Student: The target is 50S ribosomal protein L29 from Bacteroidota: MTERELRKLEATIRSKMEDIKAQRISLKDSGIGGLMNSLKKVDEALYEKILPEYKKMAASANIFK

The starting nanobody, numbered sequentially, is: QLQLVETGGGLVKPGGSLRLSCVVSGFTVEDDTFAWVRQAPGKELEWVSSILVEEDSTYYEDSVKGRFTISTDNAKNTLYLQMSSLKPEDTAVYYCARFDFTAGYYSYWGQGTQVTVSS

A model of the two together, with the target as the first chain:
Amino acid sequence: MTERELRKLEATIRSKMEDIKAQRISLKDSGIGGLMNSLKKVDEALYEKILPEYKKMAASANIFK
Amino acid sequence: QLQLVETGGGLVKPGGSLRLSCVVSGFTVEDDTFAWVRQAPGKELEWVSSILVEEDSTYYEDSVKGRFTISTDNAKNTLYLQMSSLKPEDTAVYYCARFDFTAGYYSYWGQGTQVTVSS
């Protein structure tokens, strides 16, 4: 994966986290799990950097709204 | 093999208290995010509370804030929901669920335990 493609993946993940926090999309419908899994496979260091934010977002989300 | 088992449900009068337990097996509770979810008769599933165990960060639906407390005992690999000031509208089947970070939602669920709040 190129550096440009990696930055696009990170930006997409962060945009989805914002959409979930703002209740514009549900956790389940966002596809964020698949994006995080893809990030882990290509850049584990960046995955580990984002992971705490992802965990906090998931715990704070109302999973039915 | 992951398993979640809820216990502690029962019949209680309004204003009463109950503690629900969720025993987790197949992994440790201390690295995970868990939720309590309930379903009243004839109604949709409703999120109640969540905990990010490693940070001890807790979150609550507005209708239960100040009455319910989510917690864990990592030595017993158990999740709890302490319910106080119970109301008839709290009557439901209560499920514990574990967040699946690969799937990006709560995909692991227990069988549920019935809580009935009635005079």
């Amino acid at each position: 994966m190129t550096e440009r493609e990696l930055r696009k993946l990170e930006a997409t993940i962060r945009s989805k986290m914002e959409d979930i926090k703002a209740q514009r999309i549900s956790l389940k419908d966002s596809g964020i799990g698949g994006l995080m899994n893809s990030l882990k496979k290509v850049d584990e260091a960046l995955y580990e950097k984002i992971l705490p934010e992802y965990k906090k977002m998931a715990a704070s989300a109302n999973i039915f709204k | 093999q992951l398993q979640l088992v809820e216990t502690g449900g029962g019949l209680v009068k309004p204003g009463g208290s109950l503690r629900l337990s969720c025993v987790v097996s197949g992994f440790t509770v201390e690295d995970d995010t868990f939720a309590w979810v309930r379903q009243a008769p004839g109604k949709e599933l409703e999120w109640v509370s969540s905990i990010l165990v490693e940070e001890d960060s807790t979150y609550y639906e507005d209708s239960v804030k100040g009455r319910f407390t989510i917690s864990t005992d990592n030595a017993k690999n158990t999740l709890y929901l302490q319910m106080s000031s119970l109301k008839p509208e709290d009557t439901a089947v209560y499920y514990c669920a574990r967040f699946d970070f690969t799937a990006g939602y709560y995909s692991y669920w227990g069988q549920g335990t019935q809580v009935t709040v009635s005079s």

Tutor: All structures and binding outcomes here come from computation, not measurement.

Student: If the binder takes Tyr59Asn, would you call the result stronger or weaker?

Tutor: Neither; it is predicted to be comparable, so the start remains the parent, the design we build on. In CDR2, Tyr59 rests against target Ala59 and Ser60. Asparagine keeps the Ser60 contact and hydrogen-bonds to the Ala59 backbone, which may offset losing the ring.

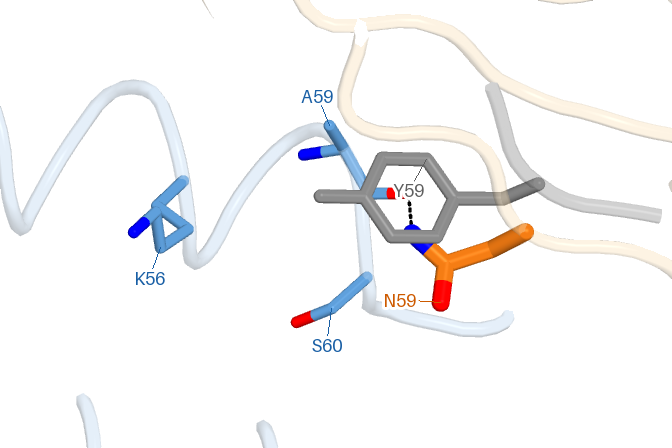
Tyr59Asn near target Lys56, Ala59 and Ser60, with the old side chain gray, the new orange and the target blue. Dashes in these pictures mark polar contacts in a single prediction; some don't hold up in repeat predictions, and the text doesn't count them.

Student: How would binding shift with Gly104Ser?

Tutor: It is predicted to strengthen, and this design becomes the parent. Gly104 in CDR3 only grazes the target, whereas serine lies against target Leu27 and hydrogen-bonds to its backbone. Binder Thr102 also gains a backbone bond with target Gly34, and binder Phe101 reaches target Ala58. A small hydroxyl may anchor a loop that glycine leaves flexible.

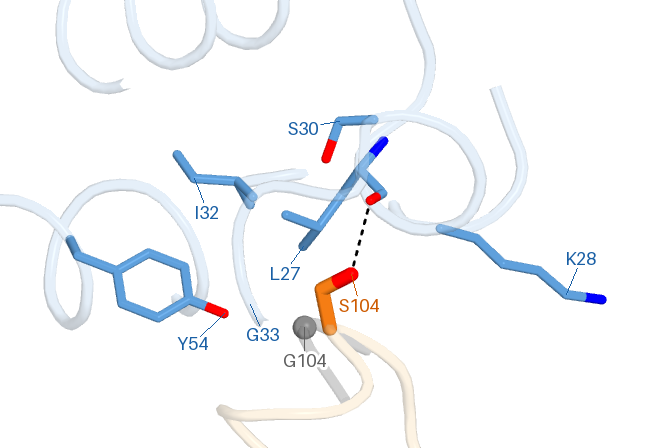
Gly104Ser near target Leu27, Gly33 and Tyr54.

Student: Which direction does affinity move with Thr102Ser?

Tutor: Nowhere in the model, so the parent stays. This CDR3 residue exchanges its backbone bond with target Gly34 for a hydrogen bond to target Asn37, plausibly an even trade.

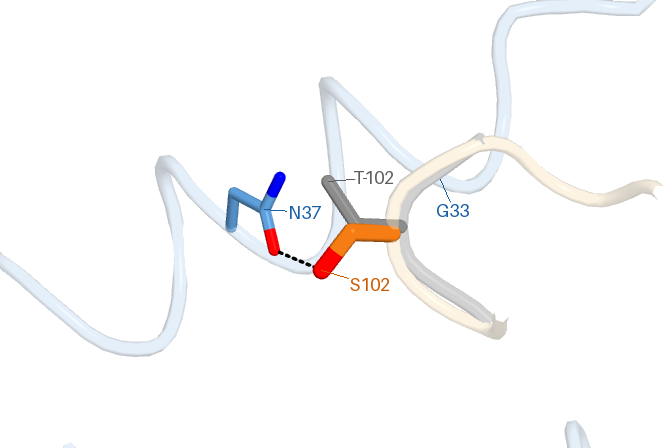
Thr102Ser beside target Gly33 and Asn37.

Student: Does Leu52Gln+Thr102Leu hurt binding?

Tutor: Yes, severely, by prediction. In CDR2, residue 52 leaves target Lys55 and Lys56 for Ala59, and binder Glu54 loses its salt bridge to Lys55. Binder Leu102 touches target Asn37 but lacks the backbone bond with Gly34. Both loops are disturbed, so neither replacement can be singled out.

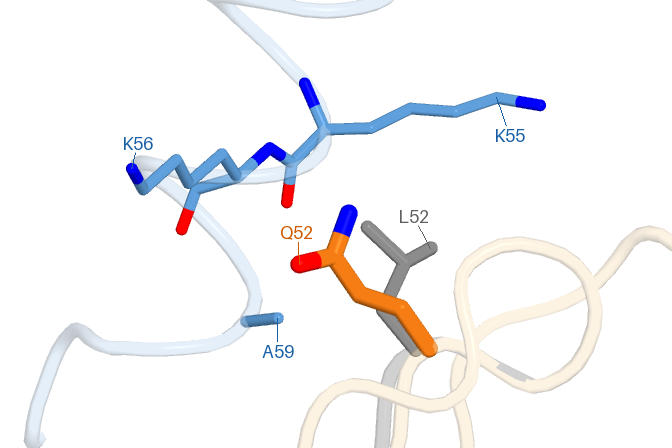
Leu52Gln near target Lys55, Lys56 and Ala59.

Student: Would Thr33Val+Glu55Asp make a stronger or weaker binder?

Tutor: Stronger, as computed, and both replacements carry forward. In CDR1, valine meets target Ala59 as threonine does, but offers its methyl group a fully nonpolar partner. In CDR2, Glu55 hardly reaches the target, while Asp55 forms a salt bridge with target Lys56. This design alone cannot divide the credit.

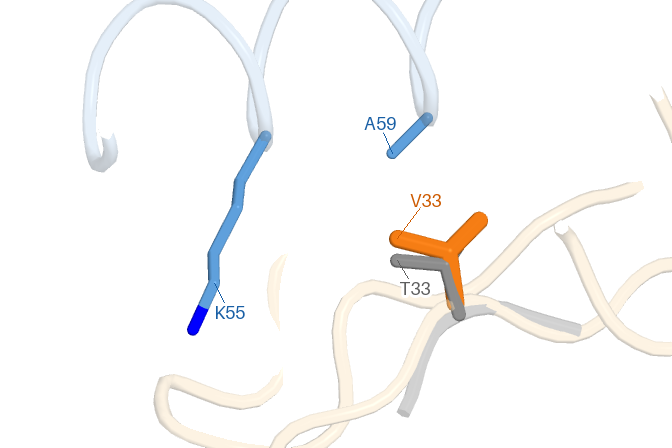
Thr33Val beside target Lys55 and Ala59.

Student: How would binding shift if the binder took on Phe99Ile?

Tutor: It is expected to weaken. The CDR3 ring spans target Leu27 and Ala58; isoleucine touches Ala58 and Ile63 but lets go of Leu27, probably for lack of reach. Binder Ser50 also loses a hydrogen bond to the backbone of target Ala59.

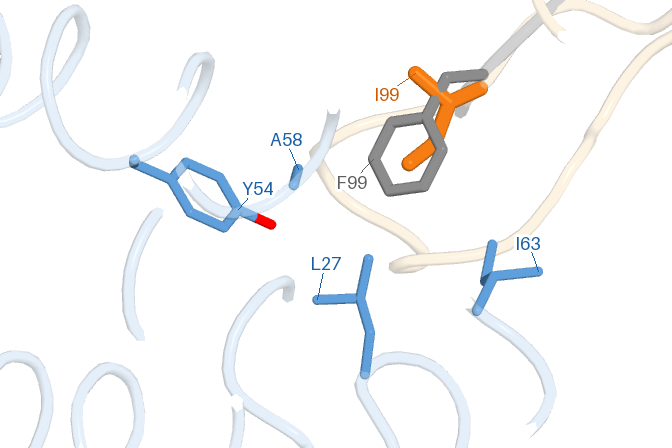
Phe99Ile among target Leu27, Tyr54, Ala58 and Ile63.

Student: Which way does affinity move with Phe101Leu+Ser104Asp?

Tutor: Downward, in the prediction. Leucine preserves the contacts of CDR3's Phe101 with target Tyr54 and Lys55. Aspartate keeps the hydrogen bonds that serine makes in this parent, to target Gly33 and Tyr54, and adds one to the Ile32 backbone. The contacts don't explain the decline, though partly burying a charge could be costly.

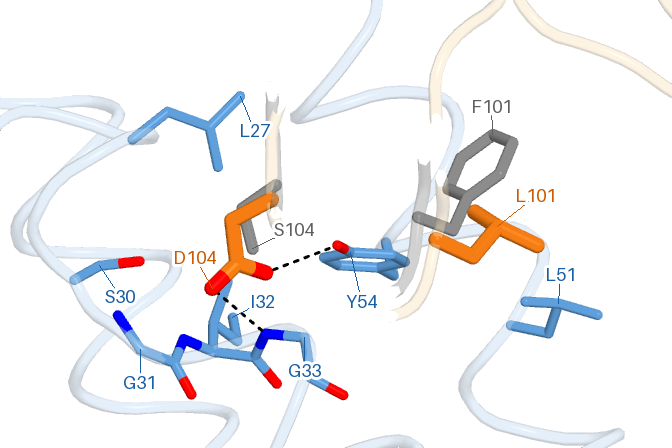
Phe101Leu+Ser104Asp near target Leu27, Ile32, Gly33 and Tyr54.

Student: Does Tyr105Asn hurt binding?

Tutor: No, it is predicted to help, giving a new parent. This CDR3 tyrosine leans on target Lys28 and Ile63, while asparagine touches only Lys28. Losing a contact hardly explains a gain; perhaps a compact polar group sits more easily beside the lysine.

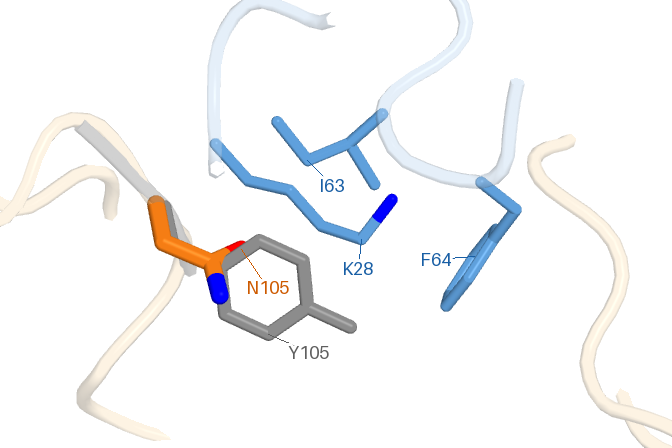
Tyr105Asn near target Lys28, Ile63 and Phe64.

Student: With Tyr59Ser+Ser104Phe, is the binder stronger or weaker?

Tutor: Much weaker, as modelled. Binder Ser59 no longer reaches target Ala59. Phe104 gives up the hydrogen bond to target Leu27 and lodges against Gly33, Met36, Asn37 and Tyr54. Its bulk may displace its neighbours, since binder Phe101 loses its backbone bond to target Tyr54 and binder Glu54 its salt bridge, but either replacement could contribute.

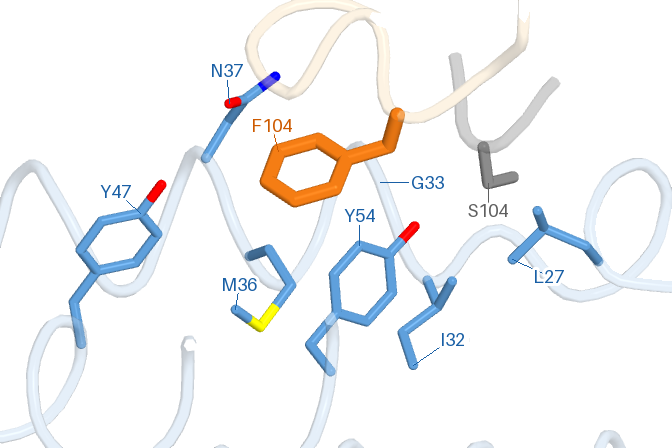
Ser104Phe among target Gly33, Met36, Asn37 and Tyr54.

Student: How would binding shift with Phe101Tyr?

Tutor: No real shift is predicted, so phenylalanine stays. Both rings lie against target Tyr54 and Lys55, with the same backbone hydrogen bond to Tyr54. The extra hydroxyl appears to find no partner on the target.

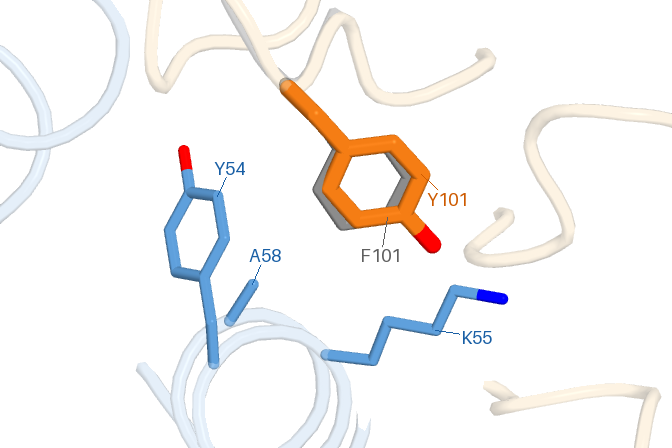
Phe101Tyr beside target Tyr54, Lys55 and Ala58.

Student: Where does affinity go with Ser104Asp+Asn105Arg?

Tutor: Sharply downward, by computation. Asp104 leaves target Leu27 to bond with Gly33 and Tyr54, while Arg105 loses target Lys28 and finds no lasting partner. Binder Thr102's backbone bond to target Gly34 also goes. Two new charges may unsettle this stretch of CDR3.

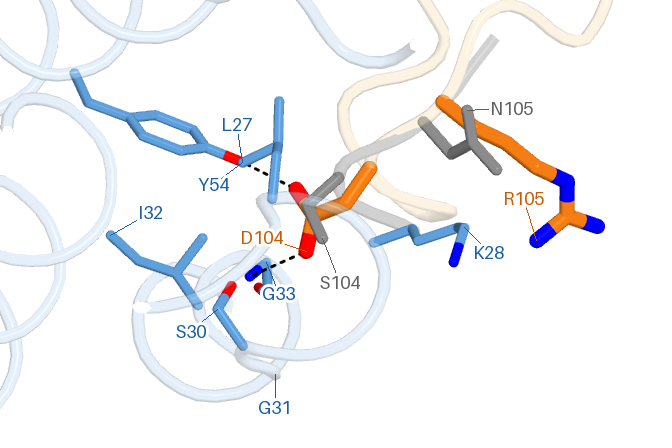
Ser104Asp+Asn105Arg near target Leu27, Lys28, Gly33 and Tyr54.

Student: Does Tyr59Leu+Asn105Tyr hurt binding?

Tutor: Yes, the predicted loss is large. Leucine keeps target Ser60 but drops Ala59, and Tyr105 touches target Lys28 as asparagine does. Restoring that tyrosine undoes an earlier gain, which probably explains part of the loss; thinner packing at binder position 59 may add to it.

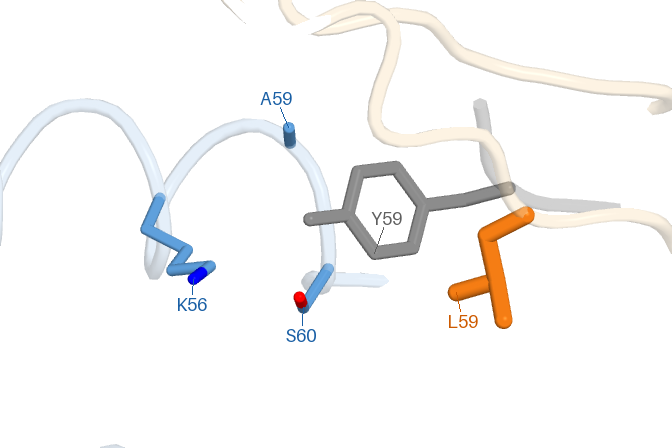
Tyr59Leu near target Lys56, Ala59 and Ser60.

Student: Would you call the Phe99Arg design stronger or weaker?

Tutor: Far weaker, in the model. Arginine hydrogen-bonds to the backbone of target Ala58 but sacrifices the ring's packing against Leu27 and Ala58. Binder Thr102 and Ser104 lose their hydrogen bonds to the target too. A charge seems poorly suited to this nonpolar patch.

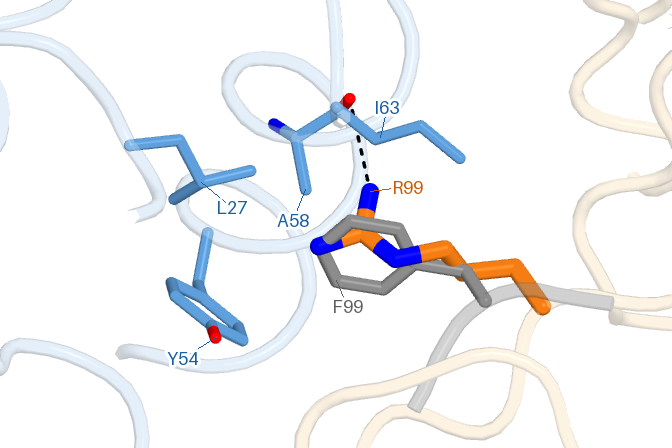
Phe99Arg among target Leu27, Tyr54, Ala58 and Ile63.

Student: How would binding respond to Ser50Ala+Phe101Leu?

Tutor: It is expected to hold steady, and the parent is kept. In CDR2, alanine still touches target Ala59 but cannot make serine's hydrogen bond. Leu101 retains the ring's contacts and adds target Leu51. Leucine's apparent acceptability here suggests that aspartate is the main liability in Phe101Leu+Ser104Asp.

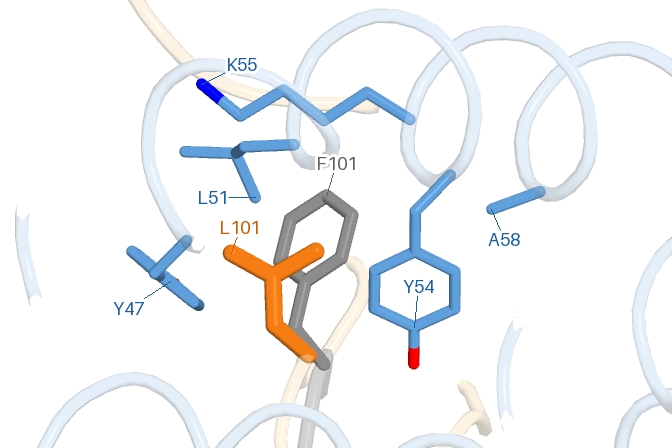
Phe101Leu near target Leu51, Tyr54 and Lys55.

Student: Which direction does affinity move with Asn105Arg alone?

Tutor: Downward, as predicted. Asparagine sits against target Lys28, whereas arginine only brushes it, possibly because the positive charges repel. The drop is smaller than with Ser104Asp included, which again counts against that aspartate.

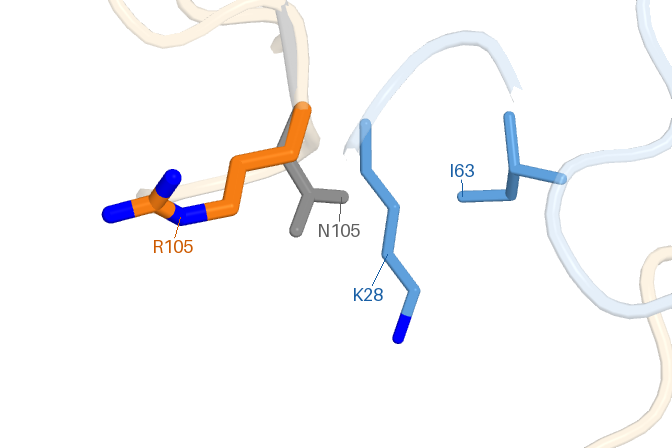
Asn105Arg near target Lys28 and Ile63.

Student: Does Tyr59Lys+Asn105Asp hurt binding?

Tutor: Yes, computed binding falls, even though Asp105 adds a salt bridge to target Lys28. Binder Lys59 keeps only target Ser60, and both it and binder Ser50 lose their packing against target Ala59. Binder Ser104 also switches hydrogen-bond partners. These changes may outweigh the charge pair, but neither replacement is seen alone.

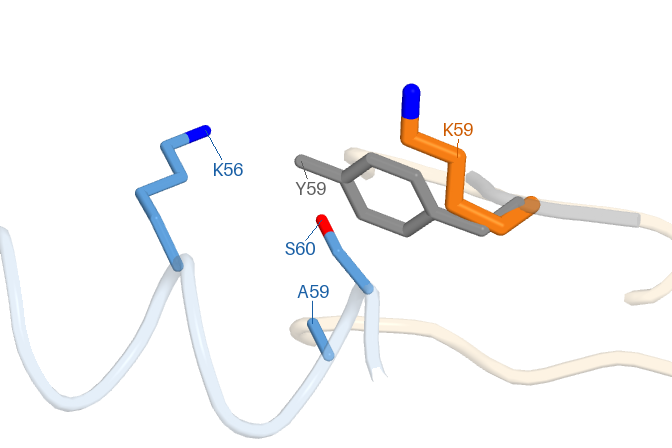
Tyr59Lys near target Lys56, Ala59 and Ser60.

Student: Is the binder stronger or weaker with Asp55Glu?

Tutor: Neither, by prediction, so aspartate stays. In this parent, either acid forms the salt bridge with target Lys56. Since this reverses half of Thr33Val+Glu55Asp at no clear cost, valine is the likelier source of that gain.

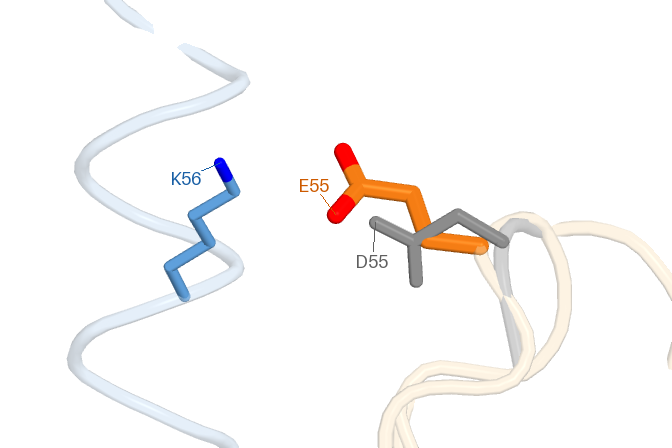
Asp55Glu beside target Lys56.

Student: How would binding shift with Phe99His+Ser104Ile?

Tutor: It is predicted to weaken greatly. The more polar His99 only skims target Leu27, Ala58 and Ile63. Ile104 touches target Leu27 and Gly33 but has no hydroxyl for the Leu27 backbone. Binder Thr102 and Asn105 also lose their contacts, suggesting that the pair loosens much of CDR3.

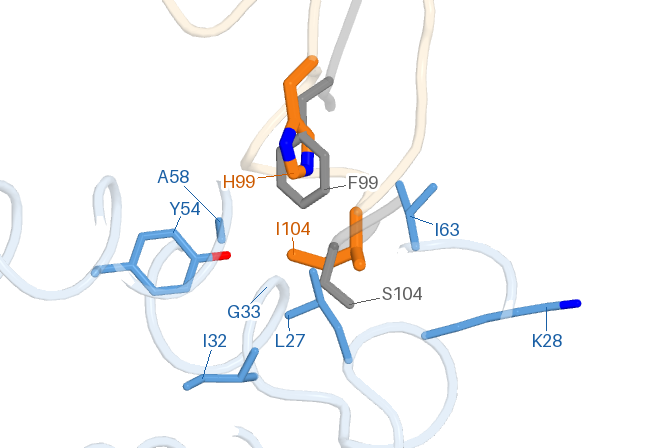
Phe99His+Ser104Ile near target Leu27, Gly33, Ala58 and Ile63.

Student: Which design ranks highest overall?

Tutor: The one carrying Thr33Val+Glu55Asp+Gly104Ser+Tyr105Asn. It is predicted to bind far better than the start, with a confidently modelled interface: QLQLVETGGGLVKPGGSLRLSCVVSGFTVEDDVFAWVRQAPGKELEWVSSILVEDDSTYYEDSVKGRFTISTDNAKNTLYLQMSSLKPEDTAVYYCARFDFTASNYSYWGQGTQVTVSS

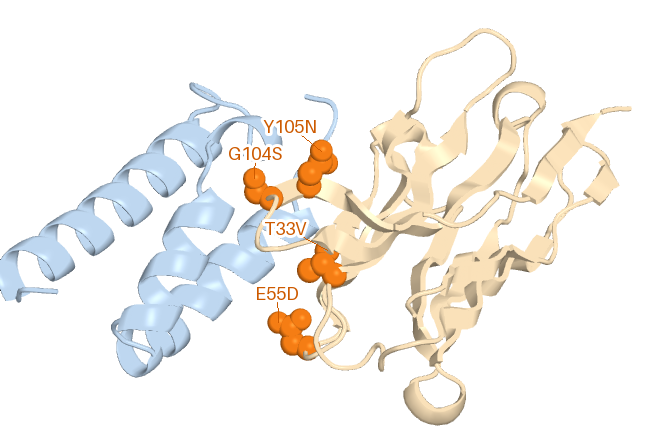
The final complex, with the target pale blue, the binder pale orange and side chains that differ from the start as orange spheres.

Student: What does this target want from a binder?

Tutor: The predictions favor nonpolar packing on its largely helical site, supported by well-placed polar groups. In CDR3, that means phenylalanine at 99 against target Leu27 and Ala58, an aromatic or possibly leucine at 101 against target Tyr54 and Lys55, a small serine at 104 by the target backbone, and asparagine at 105 beside target Lys28.

Elsewhere, they favor valine at 33 against target Ala59, with tyrosine or asparagine at binder position 59. Binder Leu52 and the acids at 54 and 55 meet target Lys55 and Lys56. Binder Val37, Leu45, Trp47 and Tyr106 cover the target loop from Asn62 to Phe64, though no design varies them.

The predictions disfavor isoleucine or arginine at 99 and arginine or tyrosine at 105. From paired replacements only, they also argue against bulk or negative charge at 104, and against letting binder residue 59 lose touch with target Ala59.